# Reading a nanobody interface on a BRCT domain-containing protein

The surface this nanobody covers is a patchwork: a short helical stretch with exposed hydrophobic side chains, the loop that follows it, the chain's N-terminus and a nearby acidic turn. It belongs to a BRCT domain-containing protein from Neisseriaceae. Every structure and binding effect here is a model's prediction, presumably a reasonable guess, and none is measured.

Target sequence: MYIQFIYTNKEGITAEKNVRGISANETHLQAFDSKEKIVKTFILNSIQNSEITIQETGEIITVKNLDKYLPLFEPSYPKKNRHPDKLQICFTGFSKERRDYLEELANNIDMLWVTKQAGKNLKILVCGNNAGPKKIDQAIENKATIWNEGNFLEWIEKTIT

Starting nanobody: EVQLVESGGGLVQTGGSLRLSCTASGSTSSIRGMGWYRQVPGTQYELVAGINRGGRSGYEDSVKGRFTISRDNAKNTLYLQMNSLKPEDTGMYYCAGFPRREPDASWGQGTQVTVSS

Structure prediction before any mutation:
């Protein structure tokens, strides 16, 4: 579901956001920004007037009424996982700021468990430009899937939307 | 293109029940979610219930415990079972579909529900 709202970020910059809703809880909204090609997390209390426009219908809703729309944000049941296991995911070869951002996105996905180490049970290794060969070799030995950042972001978009 | 056709509306007394149906045709594989909206004359459309492809549902607070949204994949049909109907449930009920990557929802033509006291 495509949504629009006015948002003030942590730096005090106010801007219009046009994003695809992924998930939300009582305090945070996760959405895909198609301009920047990235998943973002928004603080619900930082949405101006607590107002969200649903682009497909033209509805103006309040943050308080978001709950009934969440099934229309979240995609259908994940087809690849029939059992309630978390997939261990690790991010390597990113700047600290970029890694912290990507880990935050993954932390808001119920089926993912972010780890700091590419351990024996790792399922997904997401590699940035500076990923070391040793961590990649270990992940391959442990039969983990190797992704770049684009693969991860595309997977989030397909799985959630 | 997706086409949606509603049925099952009518006149019913307070405390009665109705079952609305919405049959989808055309490019239905592109639909990621569906919902029932209602409009009382002179008001904005209101989402009554929504359901995604995985069967997760959400309801407007005033209908929780009284209404049930469901889907029959074999018939490509969306349902709204409405129980314990009240006069405030009166309105035109619309089926909406949410195709991927479309700027607009797909809408049915609506079916009238009238709840008399």
């Amino acid at each position: 579901m495509y949504i629009q709202f006015i948002y003030t970020n942590k730096e005090g910059i106010t801007a219009e956001k046009n994003v695809r809703g992924i998930s939300a809880n009582e305090t945070h909204l996760q959405a895909f920004d198609s301009k920047e090609k990235i998943v973002k997390t928004f603080i619900l209390n930082s949405i101006q007037n607590s107002e969200i426009t649903i682009q497909e219908t033209g509805e103006i809703i309040t943050v308080k009424n978001l709950d009934k729309y969440l099934p229309l944000f979240e995609p259908s049941y994940p087809k690849k996982n029939r059992h309630p296991d978390k997939l261990q995911i690790c991010f390597t070869g990113f700047s600290k700021e970029r890694r912290d951002y990507l880990e935050e996105l993954a932390n808001n996905i119920d089926m993912l468990w972010v780890t700091k180490q590419a351990g024996k049970n790792l399922k997904i290794l997401v590699c940035g430009n500076n990923a070391g060969p040793k961590k990649i070799d270990q992940a391959i030995e442990n039969k983990a899937t190797i992704w770049n950042e684009g693969n991860f972001l595309e997977w989030i978009e397909k799985t959630i939307t | 293109e997706v086409q949606l056709v509603e049925s099952g509306g009518g006149l019913v007394q307070t405390g009665g029940s109705l079952r609305l149906s919405c049959t989808a045709s055309g490019s239905t594989s592109s639909i990621r979610g569906m919902g029932w909206y209602r409009q009382v004359p002179g008001t904005q459309y209101e989402l009554v219930a929504g359901i995604n492809r995985g069967g997760r549902s959400g309801y407007e607070d005033s209908v929780k415990g009284r209404f049930t949204i469901s889907r029959d994949n074999a018939k490509n049909t969306l349902y709204l079972q409405m129980n314990s109907l009240k006069p405030e449930d009166t309105g035109m009920y619309y089926c909406a579909g949410f195709p991927r990557r479309e700027p607009d929802a797909s809408w049915g033509q609506g079916t009238q529900v009238t709840v008399s006291s």

Residues are numbered sequentially along each chain, without an antibody numbering scheme.

In the starting model, the binder's CDR3 residue Phe98 rests against target Met1, Glu56, Thr57 and Leu72. Framework Leu47 covers target Lys68, Tyr69 and Leu72, while framework Glu60 forms a salt bridge with that lysine. Framework Tyr37 hydrogen-bonds to target Glu59, and Trp107 lies against target Thr57.

Each variant is built from and compared with the reference, the best design so far. All substitutions are in the binder.

## 1. Arg56Tyr and Phe98Leu

This pair is computed to be strongly unfavorable, and the model cannot place the variant reliably. In the reference, CDR2 Arg56 only grazes target Leu70 and Pro71, whereas Phe98 is well surrounded. Leucine may fill the ring's space poorly, though either substitution could be responsible.

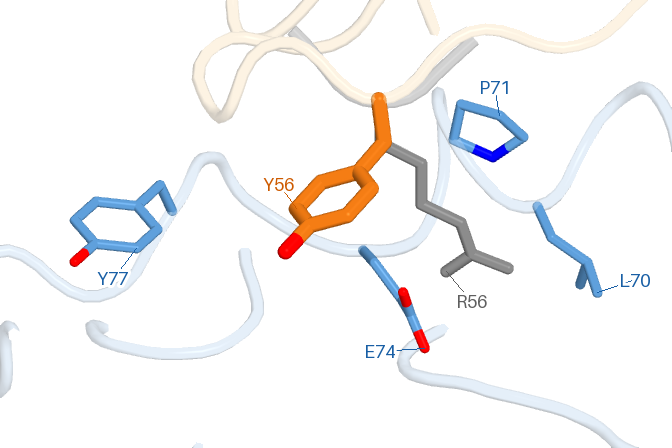
Arg56Tyr on the reference pose near target Leu70 and Pro71, with the old side chain gray, the new one orange and target residues blue. These views use one predicted model apiece and draw its polar contacts as dashes; the text goes by what most predictions agree on, which may be fewer bonds.

## 2. Asn52Arg, Gly54Lys and Phe98Met

These substitutions underperform badly in silico, leaving no dependable pose. CDR2 Asn52 brushes target Pro71 and Ser76 in the reference, and Gly54 has no lasting contact. The variant adds long, positive side chains there and trades a rigid CDR3 ring for flexible methionine, so the causes cannot be separated.

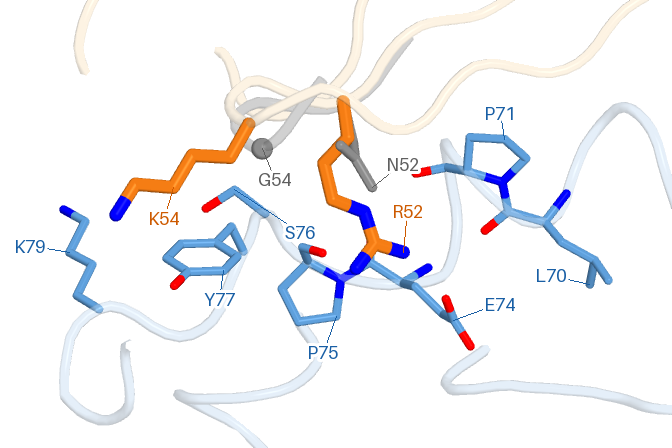
Asn52Arg and Gly54Lys overlaid on the reference pose near target Pro71, Pro75 and Ser76.

## 3. Arg32Asn, Ser57Thr and Ala105Val

Together, these substitutions are predicted to strengthen binding. CDR1 Arg32 gives up its packing on target Met1, its salt bridge with Glu56 and its hydrogen bond to the Leu72 backbone. The shorter asparagine bonds to the target's Phe73 backbone instead.

Binder Thr57 skims target Pro71, as serine did. In CDR3, Val105 still leans on target Glu56 but lacks alanine's backbone hydrogen bond, and binder Pro103 now settles against target Tyr2. Better CDR3 packing may offset the lost polar contacts, although no substitution is tested alone. This variant becomes the reference.

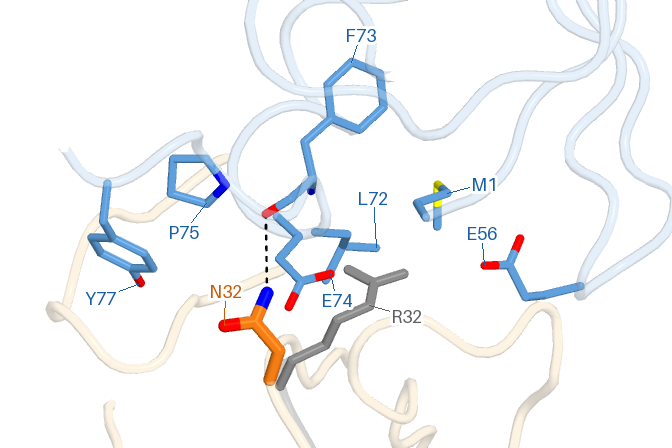
Arg32Asn among target Met1, Glu56, Leu72 and Phe73.

## 4. Arg56His and Phe98Arg

Binding is predicted to weaken sharply with this pair, and the pose becomes uncertain. Binder Arg56 has only a glancing contact with target Pro71 to lose. Arginine at 98 would bring a charge against target Met1 and Leu72, plausibly a poor trade even with Glu56 nearby.

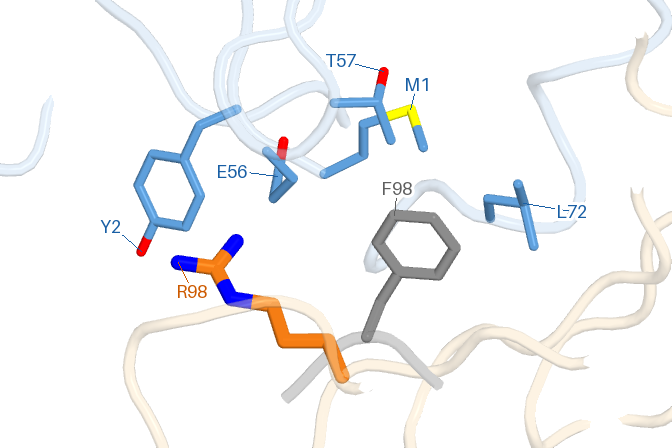
Phe98Arg overlaid on the reference pose beside target Met1, Glu56, Thr57 and Leu72.

## 5. Pro103Tyr and Val105Arg

The computed effect of these CDR3 substitutions is highly unfavorable, with no convincing docked structure. In the reference, Pro103 sits against target Tyr2 and Val105 against target Glu56. Both replacements are much larger and may crowd those contacts, while removing proline may also loosen the loop.

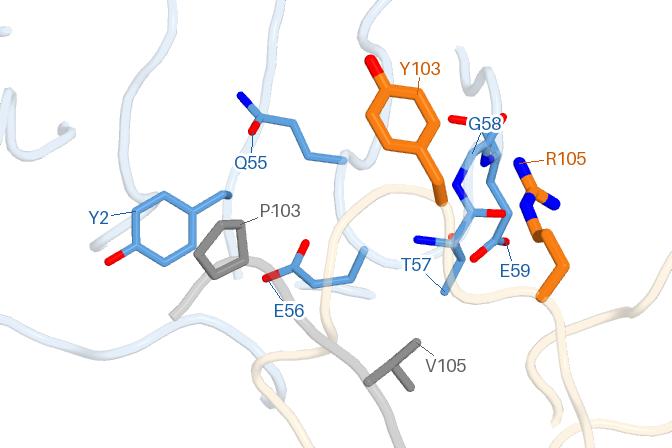
Pro103Tyr and Val105Arg overlaid on the reference pose near target Tyr2 and Glu56.

## 6. Asn52Phe, Thr57Tyr and Tyr59Arg

This CDR2 variant underperforms by a wide margin in silico and has no trustworthy pose. Binder Asn52 packs against target Pro71 in the reference, and binder Thr57 grazes it, so aromatic rings at both positions may not fit. Arginine at 59 could also repel target Lys68, which the tyrosine lightly touches.

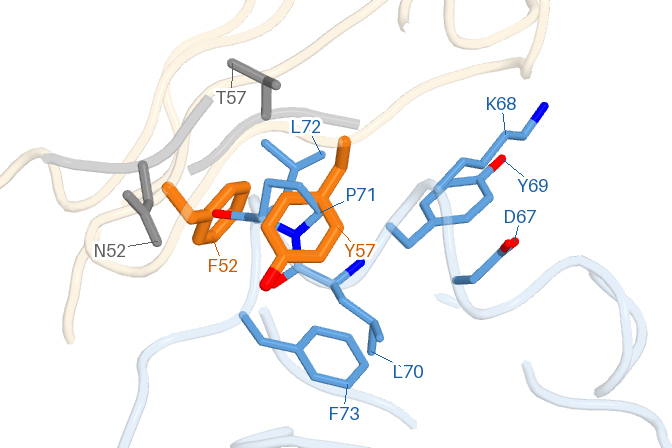
Asn52Phe and Thr57Tyr overlaid on the reference pose near target Lys68, Pro71 and Leu72.

## 7. Thr57Ile and Phe98Tyr

These substitutions are computed to be unfavorable. Isoleucine keeps threonine's faint contact with target Pro71. Tyr98 still meets target Met1, Glu56 and Leu72 but no longer packs against target Thr57. The added hydroxyl may nudge the ring out of place, though the isoleucine could also contribute.

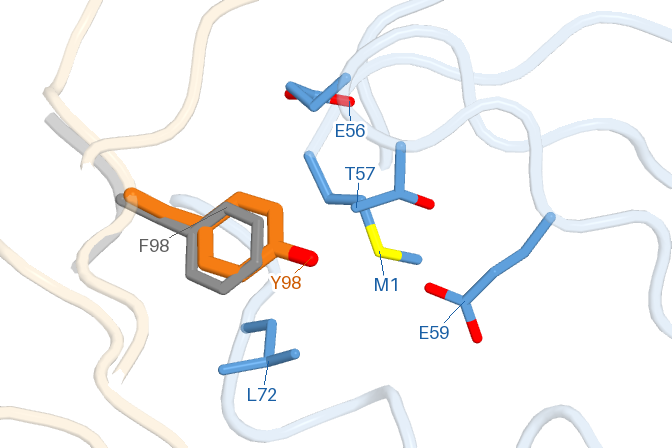
Phe98Tyr, with the old binder overlaid on the new pose, near target Met1, Glu56, Thr57 and Leu72.

## 8. Arg101Asp and Asp104Thr

This CDR3 pair outperforms the reference in silico. Arg101 makes backbone hydrogen bonds to target Tyr2 and Glu74 but sits near target Arg20, a like charge. Aspartate keeps the Tyr2 bond and forms a salt bridge with Arg20, although it loses the Glu74 bond and now shares that neighbor's charge.

Thr104 only brushes target Glu56, as aspartate did, but removes a negative charge beside it. Improved charge matching at either position could explain the gain. Both substitutions are carried forward.

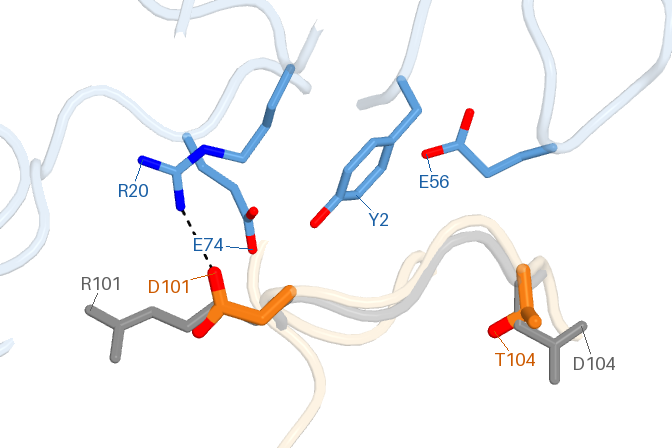
Arg101Asp and Asp104Thr, with the old binder overlaid on the new pose, near target Tyr2, Arg20, Glu56 and Glu74.

## 9. Asn32Thr and Tyr59Lys

The pair is predicted to weaken binding. In the current reference, Asn32 only skims target Phe73 and Glu74, and threonine reaches just Glu74. Lysine at 59 retains tyrosine's light contact with target Lys68, bringing like charges together. These small contact changes do not clearly explain the result.

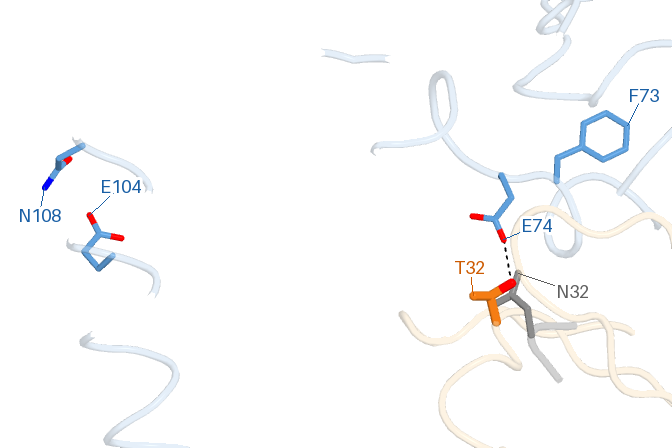
Asn32Thr beside target Phe73 and Glu74.

## 10. Gly58Asn and Glu102Leu

These substitutions are computed to be very unfavorable, and no reliable complex emerges. In the reference, CDR2 Gly58 lies at the edge of target Lys68 and Pro71, and CDR3 Glu102 grazes target Tyr2 and Glu56. Such light contacts explain little, but glycine may allow a backbone shape or close approach that asparagine cannot.

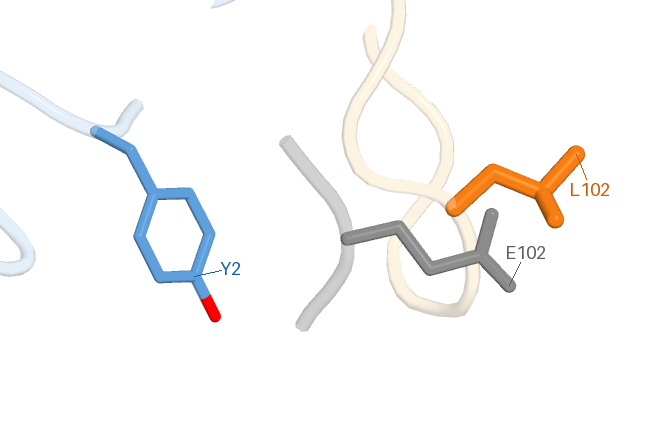
Glu102Leu overlaid on the reference pose next to target Tyr2.

## 11. Gly50Asp, Gly58Asp and Val105Met

This combination heavily underperforms in silico, with its placement unresolved. Binder Gly50 borders target Pro71 and Leu72 in the reference, so aspartate could bury a charge against a nonpolar surface. Replacing Gly58 adds bulk nearby, and methionine may be too long for valine's place against target Glu56.

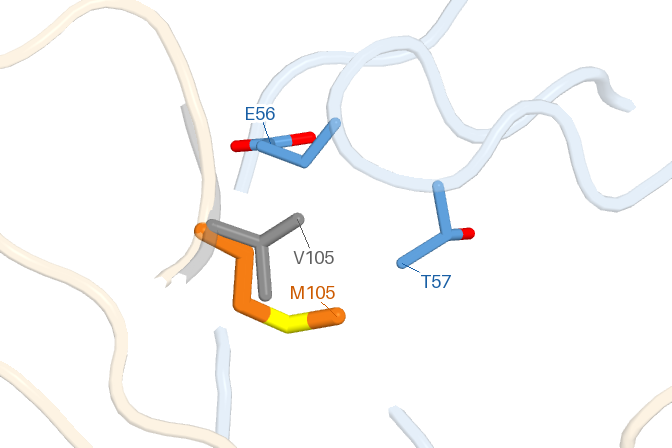
Val105Met overlaid on the reference pose near target Glu56 and Thr57.

## 12. Gly54Tyr, Gly55Gln and Thr104Glu

Predicted binding weakens with these substitutions. Neither CDR2 glycine has a persistent target contact. Tyr54 gains only a light touch on the target's Pro75 and Glu104, and Gln55 gains nothing. The binder's new Glu104 grazes target Glu56, as threonine did, and the restored negative charge may be a cost.

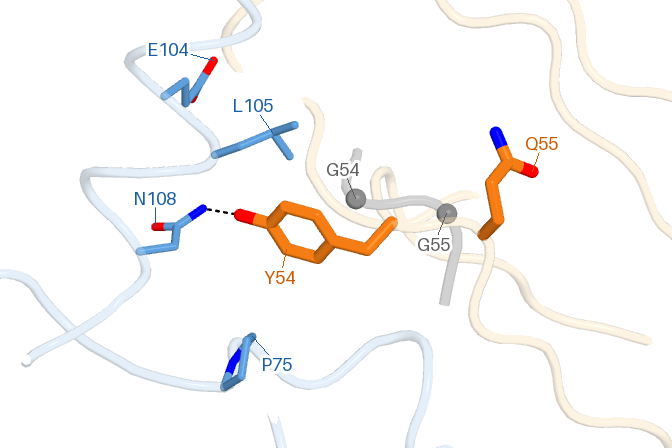
Gly54Tyr and Gly55Gln near target Pro75, Leu105 and Asn108.

## 13. Tyr59Gln and Asp101Tyr

This variant underperforms in silico. Glutamine preserves the marginal contact with target Lys68. Tyr101 keeps the backbone hydrogen bond to target Tyr2 but packs against Arg20 where aspartate made a salt bridge. Losing that charge pair may outweigh the relief from repulsion by target Glu74.

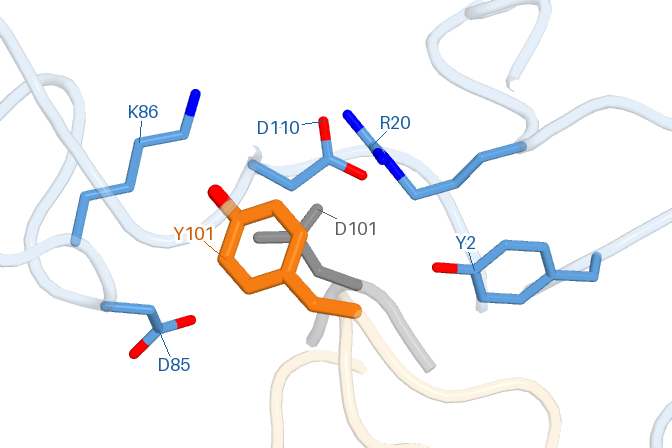
Asp101Tyr, with the old binder overlaid on the new pose, near target Tyr2 and Arg20.

## 14. Phe98Val and Asp101Ser

The computed effect of this pair is unfavorable. Valine still reaches target Met1 and Leu72 but falls short of Glu56 and Thr57. Serine loses both the Tyr2 hydrogen bond and the Arg20 salt bridge. Binder Asn32 regains its bond to the target's Phe73 backbone, and binder Asn52 packs on Pro71, but these apparently do not compensate.

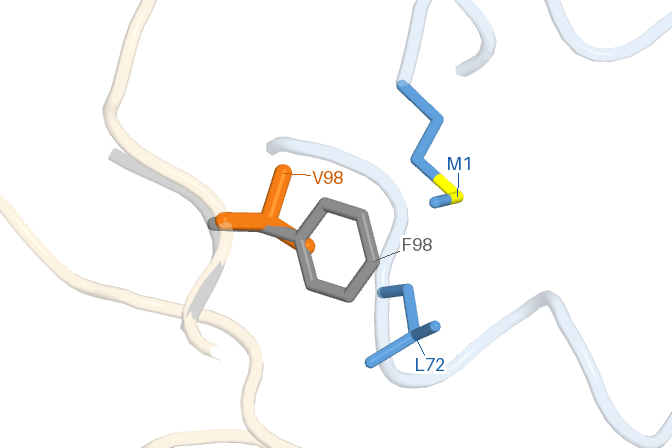
Phe98Val, with the old binder overlaid on the new pose, beside target Met1 and Leu72.

## 15. Met34Leu, Ile51Met and Gly54Arg

These substitutions are predicted to weaken binding greatly. Before and after, CDR1 position 34 skims target Leu72, CDR2 position 51 skims Pro71 and Leu72, and position 54 has no stable partner. The contacts therefore do not explain the drop. Positions 34 and 51 usually face a nanobody's core, so disturbed internal packing is possible.

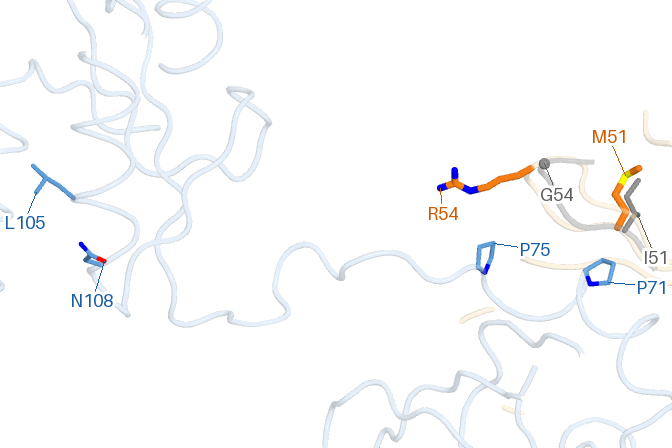
Gly54Arg and Ile51Met near target Pro71, Pro75 and Leu105.

## 16. Gly54Asp and Pro99Tyr

This pair is computed to be favorable. Neither position holds a consistent target contact, before or after. Elsewhere, binder Asn32 gains a hydrogen bond to target Glu74, and the backbone of binder Glu102 gains one to target Tyr2. The effect seems indirect, perhaps a resettling of the loops, and cannot be assigned to either substitution. The variant becomes the reference.

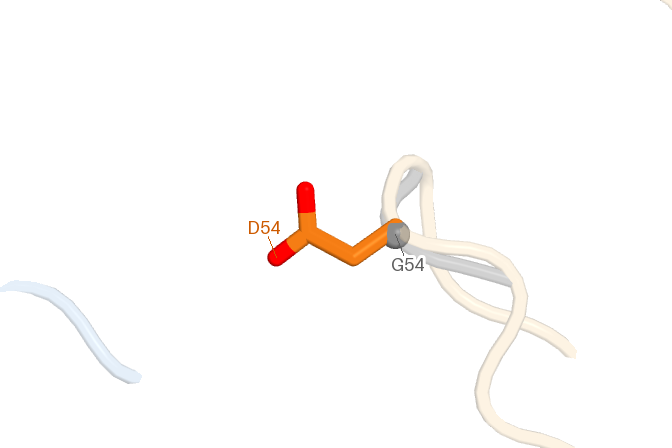
Gly54Asp, with the old binder overlaid on the new pose and no target residue close enough to draw.

## 17. Phe98Ser and Asp101Tyr

These substitutions underperform severely in silico, and the pose shifts. Serine exchanges all of the ring's packing for a hydrogen bond to the target's Leu72 backbone. Tyr101 retains the bond to target Tyr2 but loses aspartate's salt bridge, which in this reference is with target Lys120. Binder Arg100 also loses its salt bridge with target Glu74, suggesting a wider disturbance of CDR3.

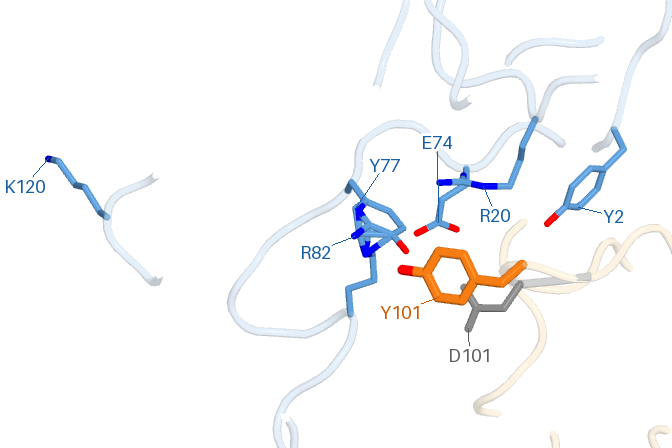
Asp101Tyr near target Tyr2, Arg20, Glu74 and Lys120.

## 18. Gly33Asp and Tyr59Phe

This pair is predicted to weaken binding substantially, and the model finds no clear pose. In the reference, CDR1 Gly33 lies just beside target Pro71 and Leu72, where a charged side chain may be hard to accommodate. Tyr59 only brushes target Lys68, but an effect of removing its hydroxyl cannot be excluded.

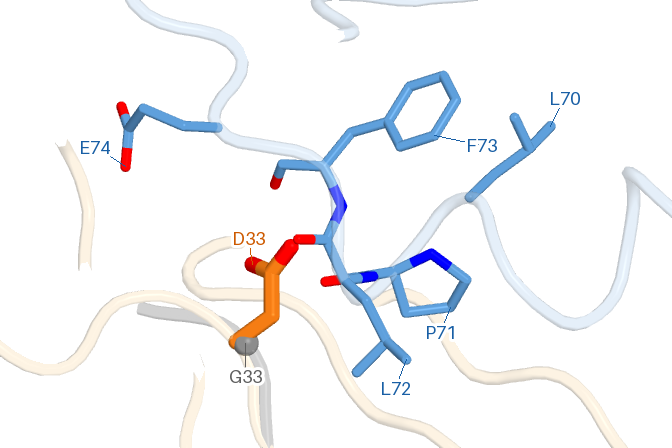
Gly33Asp overlaid on the reference pose near target Pro71, Leu72 and Phe73.

## The resulting design

The best design is variant 16, which carries Arg32Asn, Gly54Asp, Ser57Thr, Pro99Tyr, Arg101Asp, Asp104Thr and Ala105Val. It far outperforms the starting nanobody in silico, and its interface is predicted with confidence.

Final nanobody: EVQLVESGGGLVQTGGSLRLSCTASGSTSSINGMGWYRQVPGTQYELVAGINRDGRTGYEDSVKGRFTISRDNAKNTLYLQMNSLKPEDTGMYYCAGFYRDEPTVSWGQGTQVTVSS

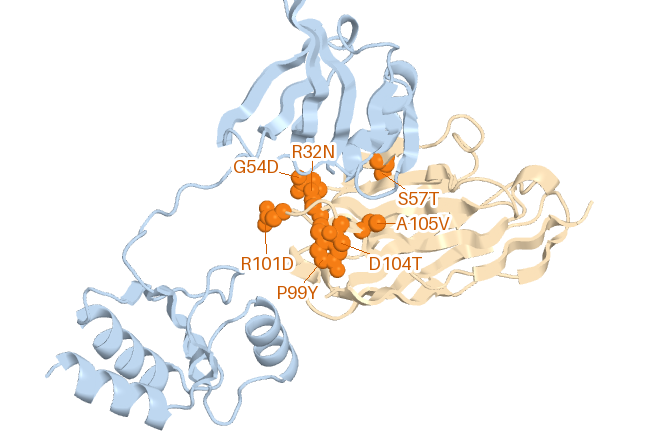
The final complex, with the target pale blue, the binder pale orange and side chains that differ from the start as orange spheres.

## What the predictions favor on this target

The predictions favor phenylalanine at binder position 98, spanning target Met1, Glu56, Thr57 and Leu72. Every variant replacing it fares worse, though each carries other substitutions. The framework contacts of Tyr37, Leu47, Glu60 and Trp107 persist in the final model, but alternatives are untested.

Around that center, the favored design matches charges: binder Asp101 faces target Arg20 or Lys120, binder Arg100 pairs with target Glu74, and neutral Thr104 sits by the acidic turn. Binder Asn32 hydrogen-bonds to target Phe73 and Glu74. The backbones of binder residues 101 and 102 engage target Tyr2, while compact Pro103 and Val105 pack against Tyr2 and Glu56, respectively.

Since substitutions always come in groups, the cautions are inferences. The predictions discourage bulky replacements at binder positions 52, 103 and 105, loss of the acid at 101, and positive charge at 59 beside target Lys68. They also favor keeping glycine at 33, 50 and 58, where the binder passes close to the target's helical stretch around Pro71.